Changing a minibinder against a helix-turn-helix regulator

The target is a helix-turn-helix transcriptional regulator from Alkalicoccobacillus, possibly a single domain of the full protein.

Target sequence: MYQITEPETPFAQFLSQHEITQQRMANMCGVSRETVRRLCKEDREPSVRSARRIIITLQDMDYKVDFDTFWDL

Starting minibinder, 90 residues: SEVMAVLLLLTPKQLELIHKVVEEEDEELYDELEEVIKAAKKKAKKKGVSKKAYKAFKKAVYKAHIDEEARERLLELVAEAIEEVKKKSQ

Folding the sequences together gives this model.
Amino acid sequence: MYQITEPETPFAQFLSQHEITQQRMANMCGVSRETVRRLCKEDREPSVRSARRIIITLQDMDYKVDFDTFWDL
Amino acid sequence: SEVMAVLLLLTPKQLELIHKVVEEEDEELYDELEEVIKAAKKKAKKKGVSKKAYKAFKKAVYKAHIDEEARERLLELVAEAIEEVKKKSQ
């Protein structure tokens, strides 16, 4: 059981706010758990492939997000 | 436009790759697309095209994968850039 710590990035804050674990996010959008972990710790944009997969997955769940919600491109 | 300034630095093959990936959303080509984005950054720096213009280009490429109007706009710009680059090579 890991402890919940204060979110470090907008992406981490979003996952915490909506109670989405890093593993669940990775499973839903088809990216590695390490990719999700890195995006939660580092304020850097992902590759086009990973960014697209994440954003489309969340939009399919009816979240109102785009790339600018999480990343300064 | 700032996006066009960057597009005009690319080769016809690079521009055609952008067009294909955005139009078909072919994930097999995303690694090649990342290399084109890196090449665009290097070309913009070398030719004195602003960092702002490069960022506008990069944002346009990302947005084209999730927004239909951005997709149509980028495809139009890329097609125009292909024609301009081919004219200069004649």
């Amino acid at each position: 059981m890991y402890q919940i710590t204060e979110p470090e990035t907008p992406f981490a804050q979003f996952l915490s706010q909506h109670e989405i674990t890093q593993q669940r996010m990775a499973n839903m959008c088809g990216v590695s758990r390490e990719t999700v972990r890195r995006l939660c710790k580092e304020d850097r944009e992902p590759s086009v492939r990973s960014a697209r997969r994440i954003i489309i997955t969340l939009q399919d769940m009816d979240y109102k997000v785009d790339f600018d919600t999480f990343w300064d491109l | 436009s700032e996006v066009m300034a960057v597009l005009l630095l690319l080769t016809p093959k690079q521009l055609e790759l952008i067009h294909k990936v955005v139009e078909e959303e072919d994930e097999e080509l995303y690694d090649e697309l990342e290399e084109v984005i890196k090449a665009a950054k290097k070309k913009a720096k070398k030719k004195g095209v602003s960092k702002k213009a490069y960022k506008a280009f990069k944002k346009a490429v990302y947005k084209a994968h999730i927004d239909e109007e951005a997709r149509e706009r980028l495809l139009e710009l890329v097609a125009e850039a292909i024609e301009e680059v081919k004219k200069k090579s004649q």

The site includes a helix of the target bearing Val48, Arg49, Arg52 and Arg53, the loop leading into it, and a later stretch running from Asp66 to Leu73. The binder faces it with its third and fourth helices. Every structure and outcome here is a computed prediction, and none comes from an assay. Each mutant is made from the best design so far, the incumbent, and compared with it.

1. What does K59R do to the interaction with the target? Nothing notable; the interaction is predicted to hold. Lys59, on the binder's fourth helix, forms a salt bridge with the target's Asp68, and arginine keeps both the positive charge and the bridge. The binder's Glu34 also comes to rest against target Val48, without evident benefit. The starting design remains the incumbent.

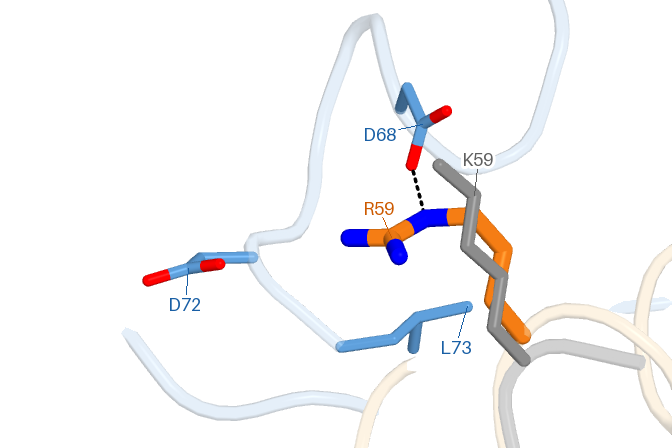
K59R is shown near target Asp68, Asp72 and Leu73, with the old side chain gray, the new one orange and the target's residues blue. Dashes in these pictures mark polar contacts in a single prediction; the text counts only contacts that most of the models share.

2. Does E34A+K55M+I66K damage binding? It does; predicted binding suffers badly, and the mutant cannot be placed on the target with confidence. In the incumbent, Glu34 hydrogen-bonds to the backbone of target Val48, Lys55 only grazes target Leu73, and Ile66 lies against target Ile55, Asp66 and Phe67. Losing the hydrogen bond could be costly, as could pushing a charge into a largely oily patch, but the changes arrive together and cannot be separated. All are dropped.

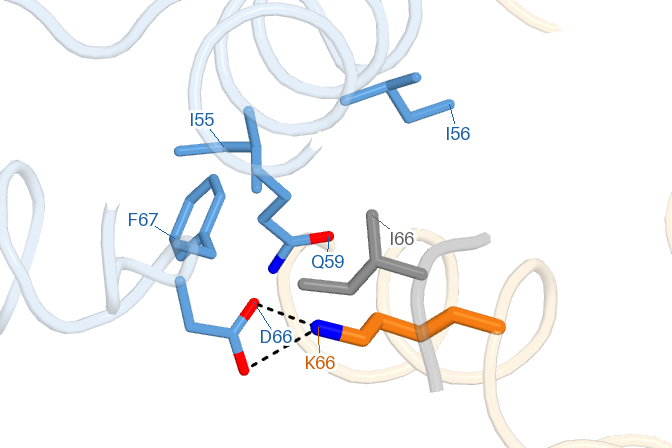
I66K is shown with target Ile55, Ile56, Gln59, Asp66 and Phe67.

3. Will E2L let the binder engage the target more strongly? No, about as strongly, by the prediction. Position 2 sits on the binder's first helix, where neither glutamate nor leucine makes lasting contact with the target. The incumbent stays.

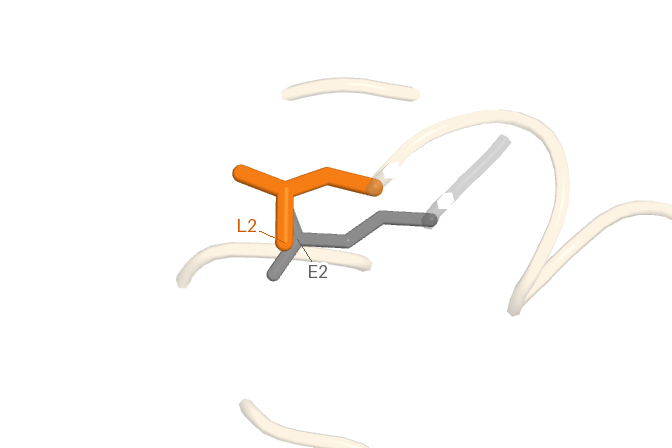
E2L is shown with no target residue near enough to draw.

4. Does Y30M raise binding? It doesn't; predicted binding is flat. Tyr30, on the binder's third helix, leans on target Arg49 and Arg52, whereas methionine leans on Val48 and Arg49. The binder's Leu33 and His65 slip off Val48, and its Glu25 loses a salt bridge to Arg52. A long, flexible, nonpolar side chain seems an adequate substitute for the ring, but it is not adopted.

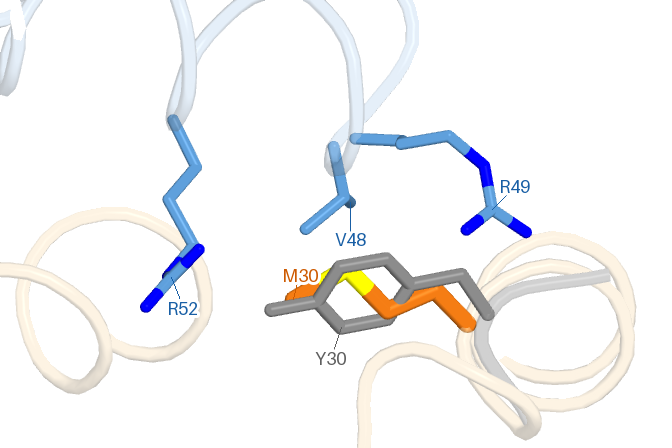
Y30M is shown with target Val48, Arg49 and Arg52.

5. What does Y30F+E34D+K63Y do to the interaction? It is predicted to tighten it. Phe30 keeps the tyrosine's contacts with target Arg49 and Arg52 and adds Val48. The shorter Asp34 retains the hydrogen bond to the backbone of Val48 and nestles against both that residue and Ser47. On the fourth helix, position 63 gives up a salt bridge to target Asp66; the new tyrosine lies against Asp66 and Phe67 and hydrogen-bonds to Asp68, including its backbone. The binder's His65 loses touch with Val48. Closer packing plausibly explains the gain, though no single change can claim it. This mutant becomes the incumbent.

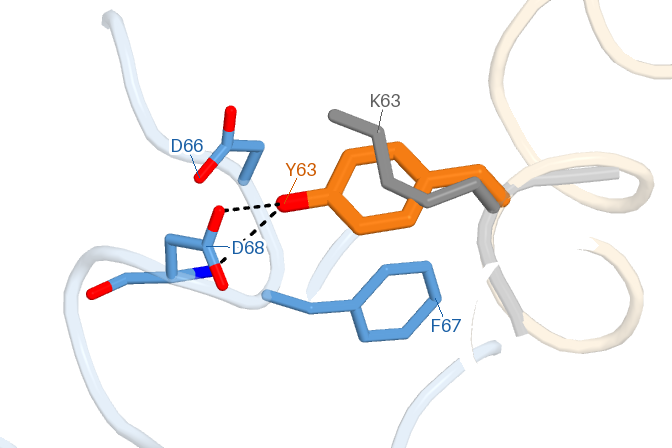
K63Y is shown with target Asp66, Phe67 and Asp68.

6. Does F30S damage binding? It does; modelled binding suffers. The binder's Phe30 spans target Val48, Arg49 and Arg52, while serine reaches only Arg49, and the return of binder His65 to Val48 does not compensate. Since methionine could stand in for tyrosine, the likely need is for nonpolar bulk, to cover the valine and the hydrocarbon stems of the arginines. Phe30 stays.

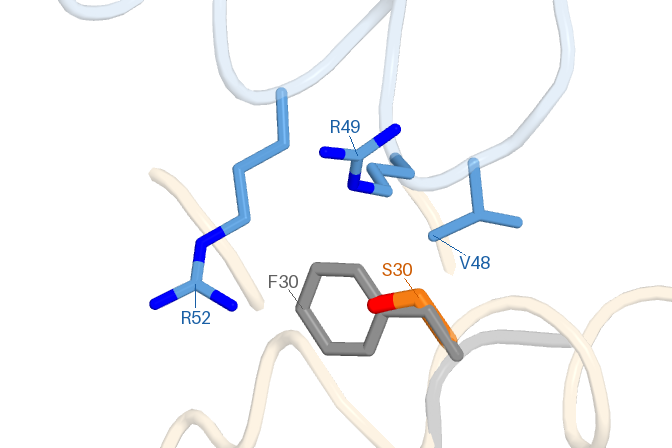
F30S is shown with target Val48, Arg49 and Arg52.

7. Will Y62M let the binder engage the target more strongly? No, far less strongly, according to the prediction. Tyr62, on the binder's fourth helix, sits among target Ser47, Val48, Ala51, Phe67 and Leu73 and hydrogen-bonds to the backbone of Pro46. Methionine keeps only Val48 and Phe67. Being hydrophobic is apparently not enough in this pocket, which seems to want the broad ring, its hydroxyl, or both. The change is discarded.

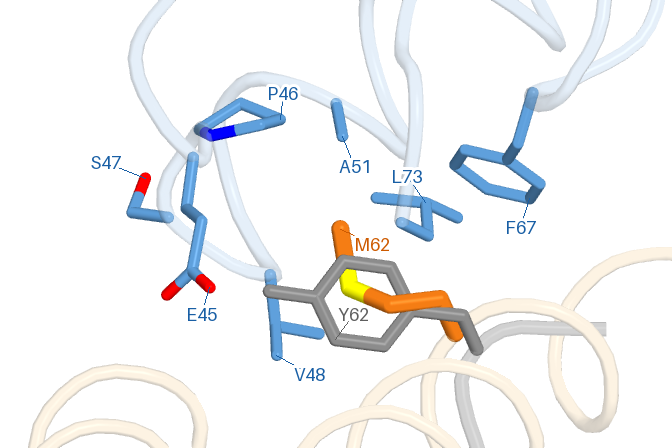
Y62M is shown with target Glu45, Pro46, Ser47, Val48, Ala51, Phe67 and Leu73.

8. Does E27D raise binding? It doesn't; computed binding is level. Glu27, on the binder's third helix, forms salt bridges with target Arg52 and Arg53 and a backbone hydrogen bond with Arg49. Aspartate keeps the hydrogen bond and bridges to Arg49 and Arg53. With arginines clustered so closely, an acid of either length can presumably find partners. The incumbent keeps Glu27.

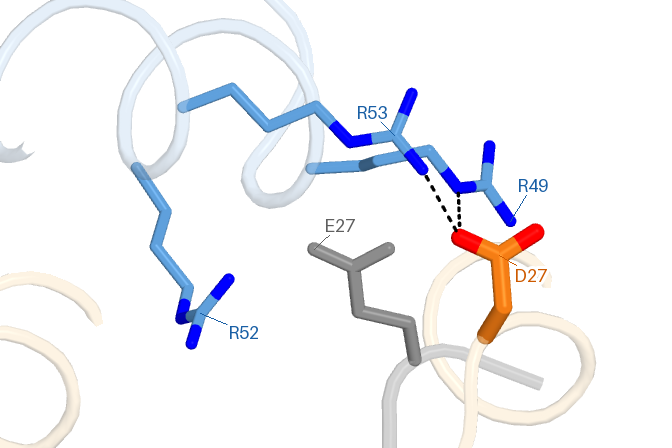
E27D is shown with target Arg49, Arg52 and Arg53.

9. What does Y62Q do to the interaction? It is predicted to loosen it severely, leaving no reliable arrangement of the two proteins. Glutamine can make hydrogen bonds, but it lacks the ring that the binder's Tyr62 sets among target Val48, Ala51, Phe67 and Leu73. Taken with methionine, this suggests that neither a flexible polar chain nor a flexible oily one can fill the pocket. Tyr62 is retained.

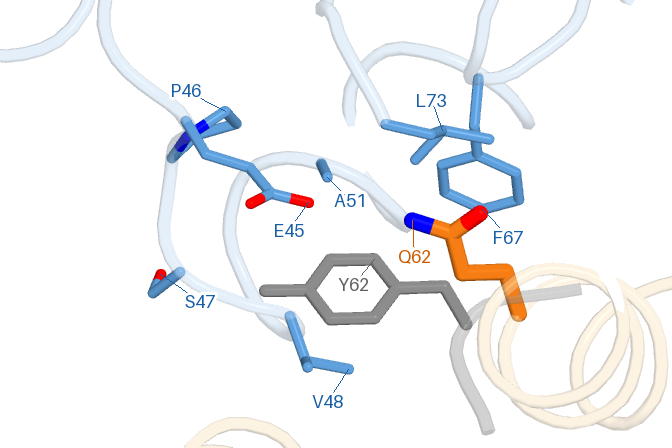
Y62Q is shown with target Glu45, Pro46, Ser47, Val48, Ala51, Phe67 and Leu73.

10. Does K59R, made on the present incumbent, damage binding? It doesn't; predicted binding improves. Arginine preserves the lysine's salt bridge to target Asp68 and now also rests against target Leu73. In the starting design the same change made no such contact and brought no gain. Perhaps Tyr63, one helical turn away in the binder, helps position it, although that is not tested separately. The value of a change can depend on its surroundings, and this mutant is the new incumbent.

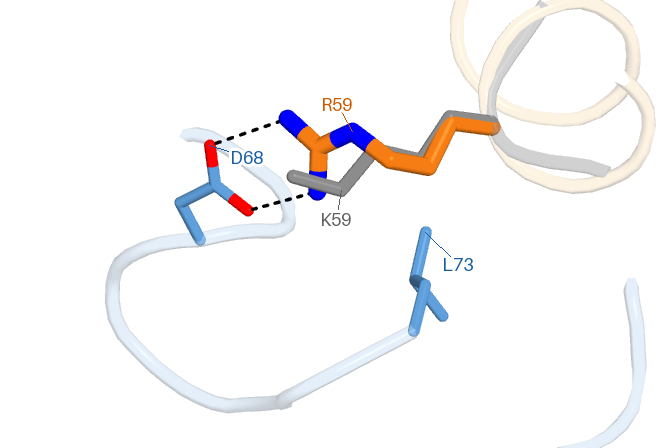
K59R is shown with target Asp68 and Leu73.

11. Will H65V let the binder engage the target more strongly? Yes, more strongly, in the model. His65, near the end of the binder's fourth helix, touches only target Arg52. Valine keeps that contact, reaches Val48 and adds a backbone hydrogen bond with Arg52. The binder's Glu27 settles against target Arg49, and its Ile66 leaves Ile55 and meets Arg52, while its Glu25 loses the salt bridge to Arg52. A compact, nonpolar side chain may simply seat better here. Val65 joins the incumbent.

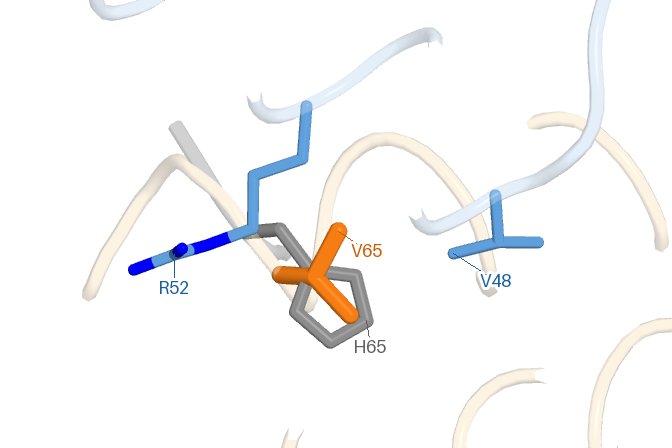
H65V is shown with target Val48 and Arg52.

12. Does D31S+R59F+Y62R raise binding? It doesn't; it lowers predicted binding sharply. The binder's Ser31 loses the salt bridge that aspartate made with target Arg49. Phe59 touches target Phe67, Asp68 and Leu73 but has no charge to pair with Asp68. Arg62 bridges to target Glu45 and still meets Phe67, yet abandons the rest of the pocket and the hydrogen bond to Pro46. Earlier mutants make the loss of Tyr62 the chief suspect, though the broken salt bridges may contribute. None of these changes is kept.

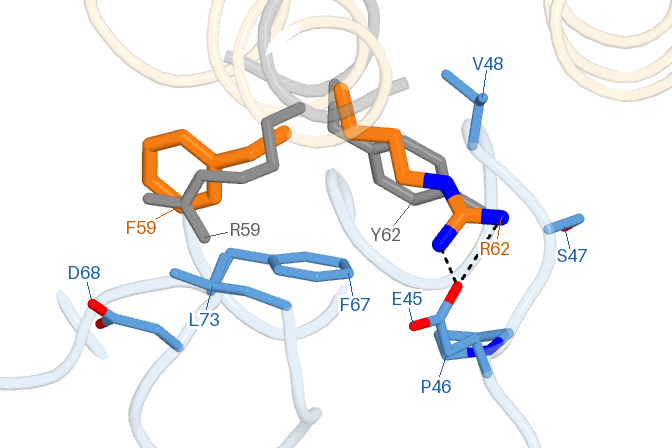
Y62R and R59F are shown with target Glu45, Pro46, Ser47, Val48, Phe67, Asp68 and Leu73.

13. What does D34E+K58R+A79E do to the interaction? It loosens the modelled interaction. The binder's Glu34 still hydrogen-bonds to the backbone of target Val48 but no longer presses against that residue, and binder Leu33 and Val65 lose it too. Arg58, on the fourth helix, keeps the lysine's salt bridge to target Glu45 and adds a hydrogen bond to the backbone of Leu73. Position 79, on the fifth helix, is off the interface. Uncovering Val48 is a plausible cost, but no one change can be blamed. The incumbent stands.

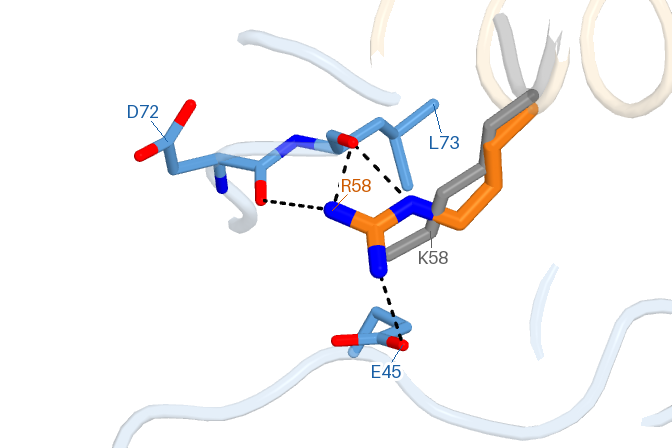
K58R is shown with target Glu45, Asp72 and Leu73.

14. Does F30A+D34M+I37L damage binding? It does; binding is expected to weaken. The binder's Ala30, like serine before it, reaches only target Arg49. Met34 still lies along target Ser47 and Val48 but cannot supply the aspartate's hydrogen bond, and position 37 merely brushes Val48 as either isoleucine or leucine. Binder Glu27 also loses its backbone hydrogen bond with Arg49. Lost bulk at 30 and lost polarity at 34 could each matter, and the mutant is set aside.

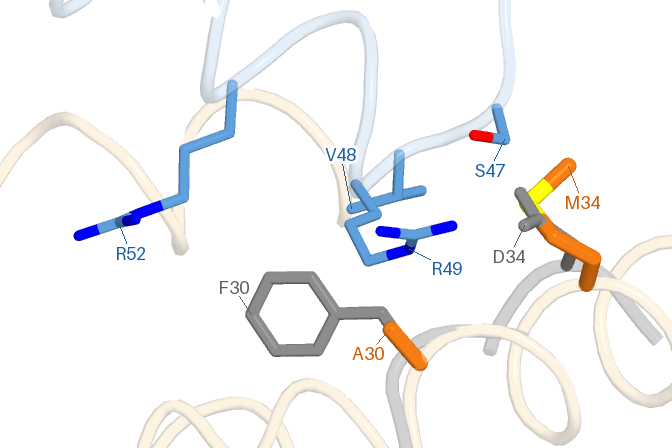
D34M and F30A are shown with target Ser47, Val48, Arg49 and Arg52.

15. Will F30Y+I66V+A79E let the binder engage the target more strongly? No, less strongly, as predicted here. The binder's Tyr30 keeps the phenylalanine's contacts and even adds a hydrogen bond to target Arg52. Val66 meets target Arg52, Ile56 and Phe67, just as isoleucine does, and Glu79 stays clear of the target. Apart from binder Glu27 easing off Arg49, the contacts offer little to explain the decline. The incumbent is unchanged.

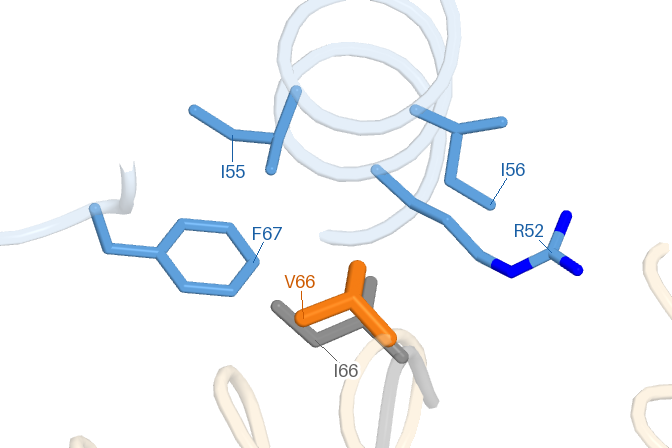
I66V is shown with target Arg52, Ile55, Ile56 and Phe67.

16. Does E68P raise binding? It doesn't; predicted binding is flat. The binder's position 68, on its fifth helix, has no persistent contact with the target as glutamate or as proline. Binder Glu27 loses its salt bridge to target Arg52 and Leu33 slips from Val48, with no apparent penalty. The change is not carried forward.

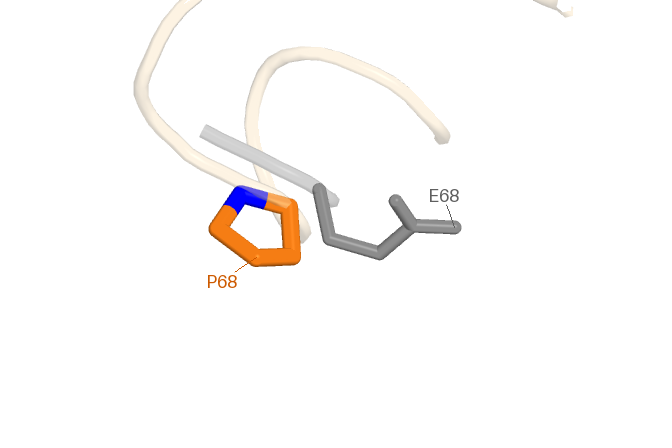
E68P is shown with no target residue within drawing range.

17. What does E83K do to the interaction? Nothing of note; the computed interaction holds. This reverses a charge on the binder's fifth helix, but neither side chain engages the target, which probably explains the indifference. The incumbent remains.

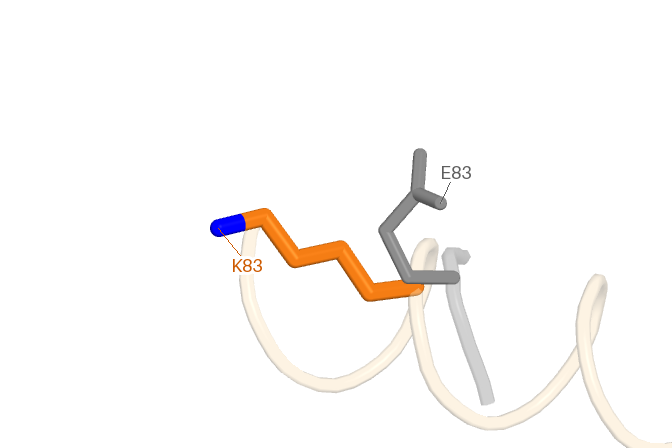
E83K is shown without target residues, since none lies close enough.

18. Does E27F+D34Y+V65M damage binding? It does; predicted binding suffers greatly. The binder's Phe27 keeps the backbone hydrogen bond with target Arg49 and leans on Arg52, but forfeits the salt bridges to Arg52 and Arg53. Tyr34 loses the hydrogen bond to the backbone of target Val48. Met65 holds on to Arg52 but lets go of Val48, as does binder Leu33. Larger side chains thus displace several well-matched interactions, and their separate costs are unknown. The mutant is rejected.

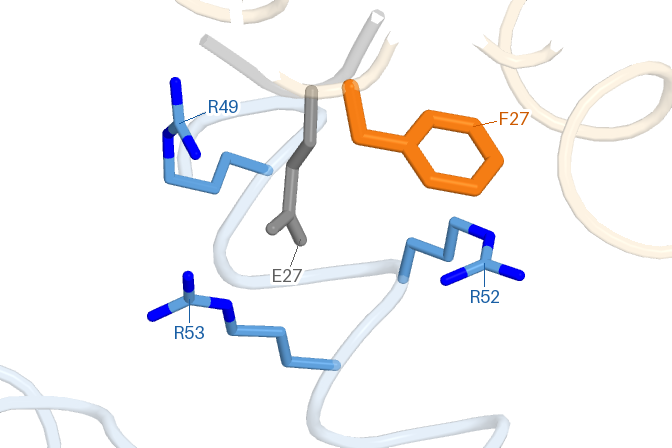
E27F is shown with target Arg49, Arg52 and Arg53.

The best design overall is the eleventh mutant, which carries Y30F+E34D+K59R+K63Y+H65V. It is predicted to bind far better than the starting design, and its interface is modelled with confidence.

Final sequence: SEVMAVLLLLTPKQLELIHKVVEEEDEELFDELDEVIKAAKKKAKKKGVSKKAYKAFKRAVYYAVIDEEARERLLELVAEAIEEVKKKSQ

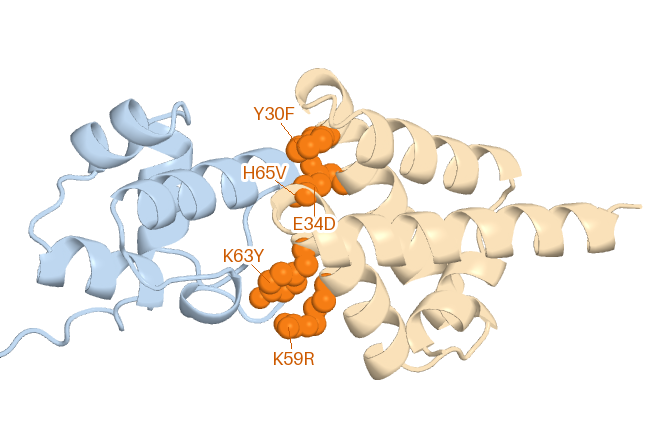
The whole final complex is shown with the target pale blue, the binder pale orange and the side chains that differ from the start as orange spheres.

So what does this target want from a binder? The predictions favor, above all, tyrosine at binder position 62, filling the pocket lined by target Val48, Ala51, Phe67 and Leu73 and bonding to the backbone of Pro46. They also favor nonpolar cover around target Val48 and Arg52, from a bulky residue such as phenylalanine at 30 and a compact valine at 65. Arginine at 59, pairing with target Asp68 and touching Leu73, helps in the improved background.

Other preferences rest largely on combined changes and are less certain. The favored binder has acids at 27 and 31 facing the target's arginines, and aspartate at 34 bonding to the backbone of Val48. It sets Tyr63 and Ile66 against target Phe67, and pairs Lys55 and Lys58 with target Asp72 and Glu45.

The predictions argue against replacing the binder's Tyr62 or shrinking position 30 to a small residue and, more tentatively, against removing the acids at 27, 31 and 34 or putting a charge at 66. The changes tried alone away from the interface, at 2, 68 and 83, offer no predicted gain.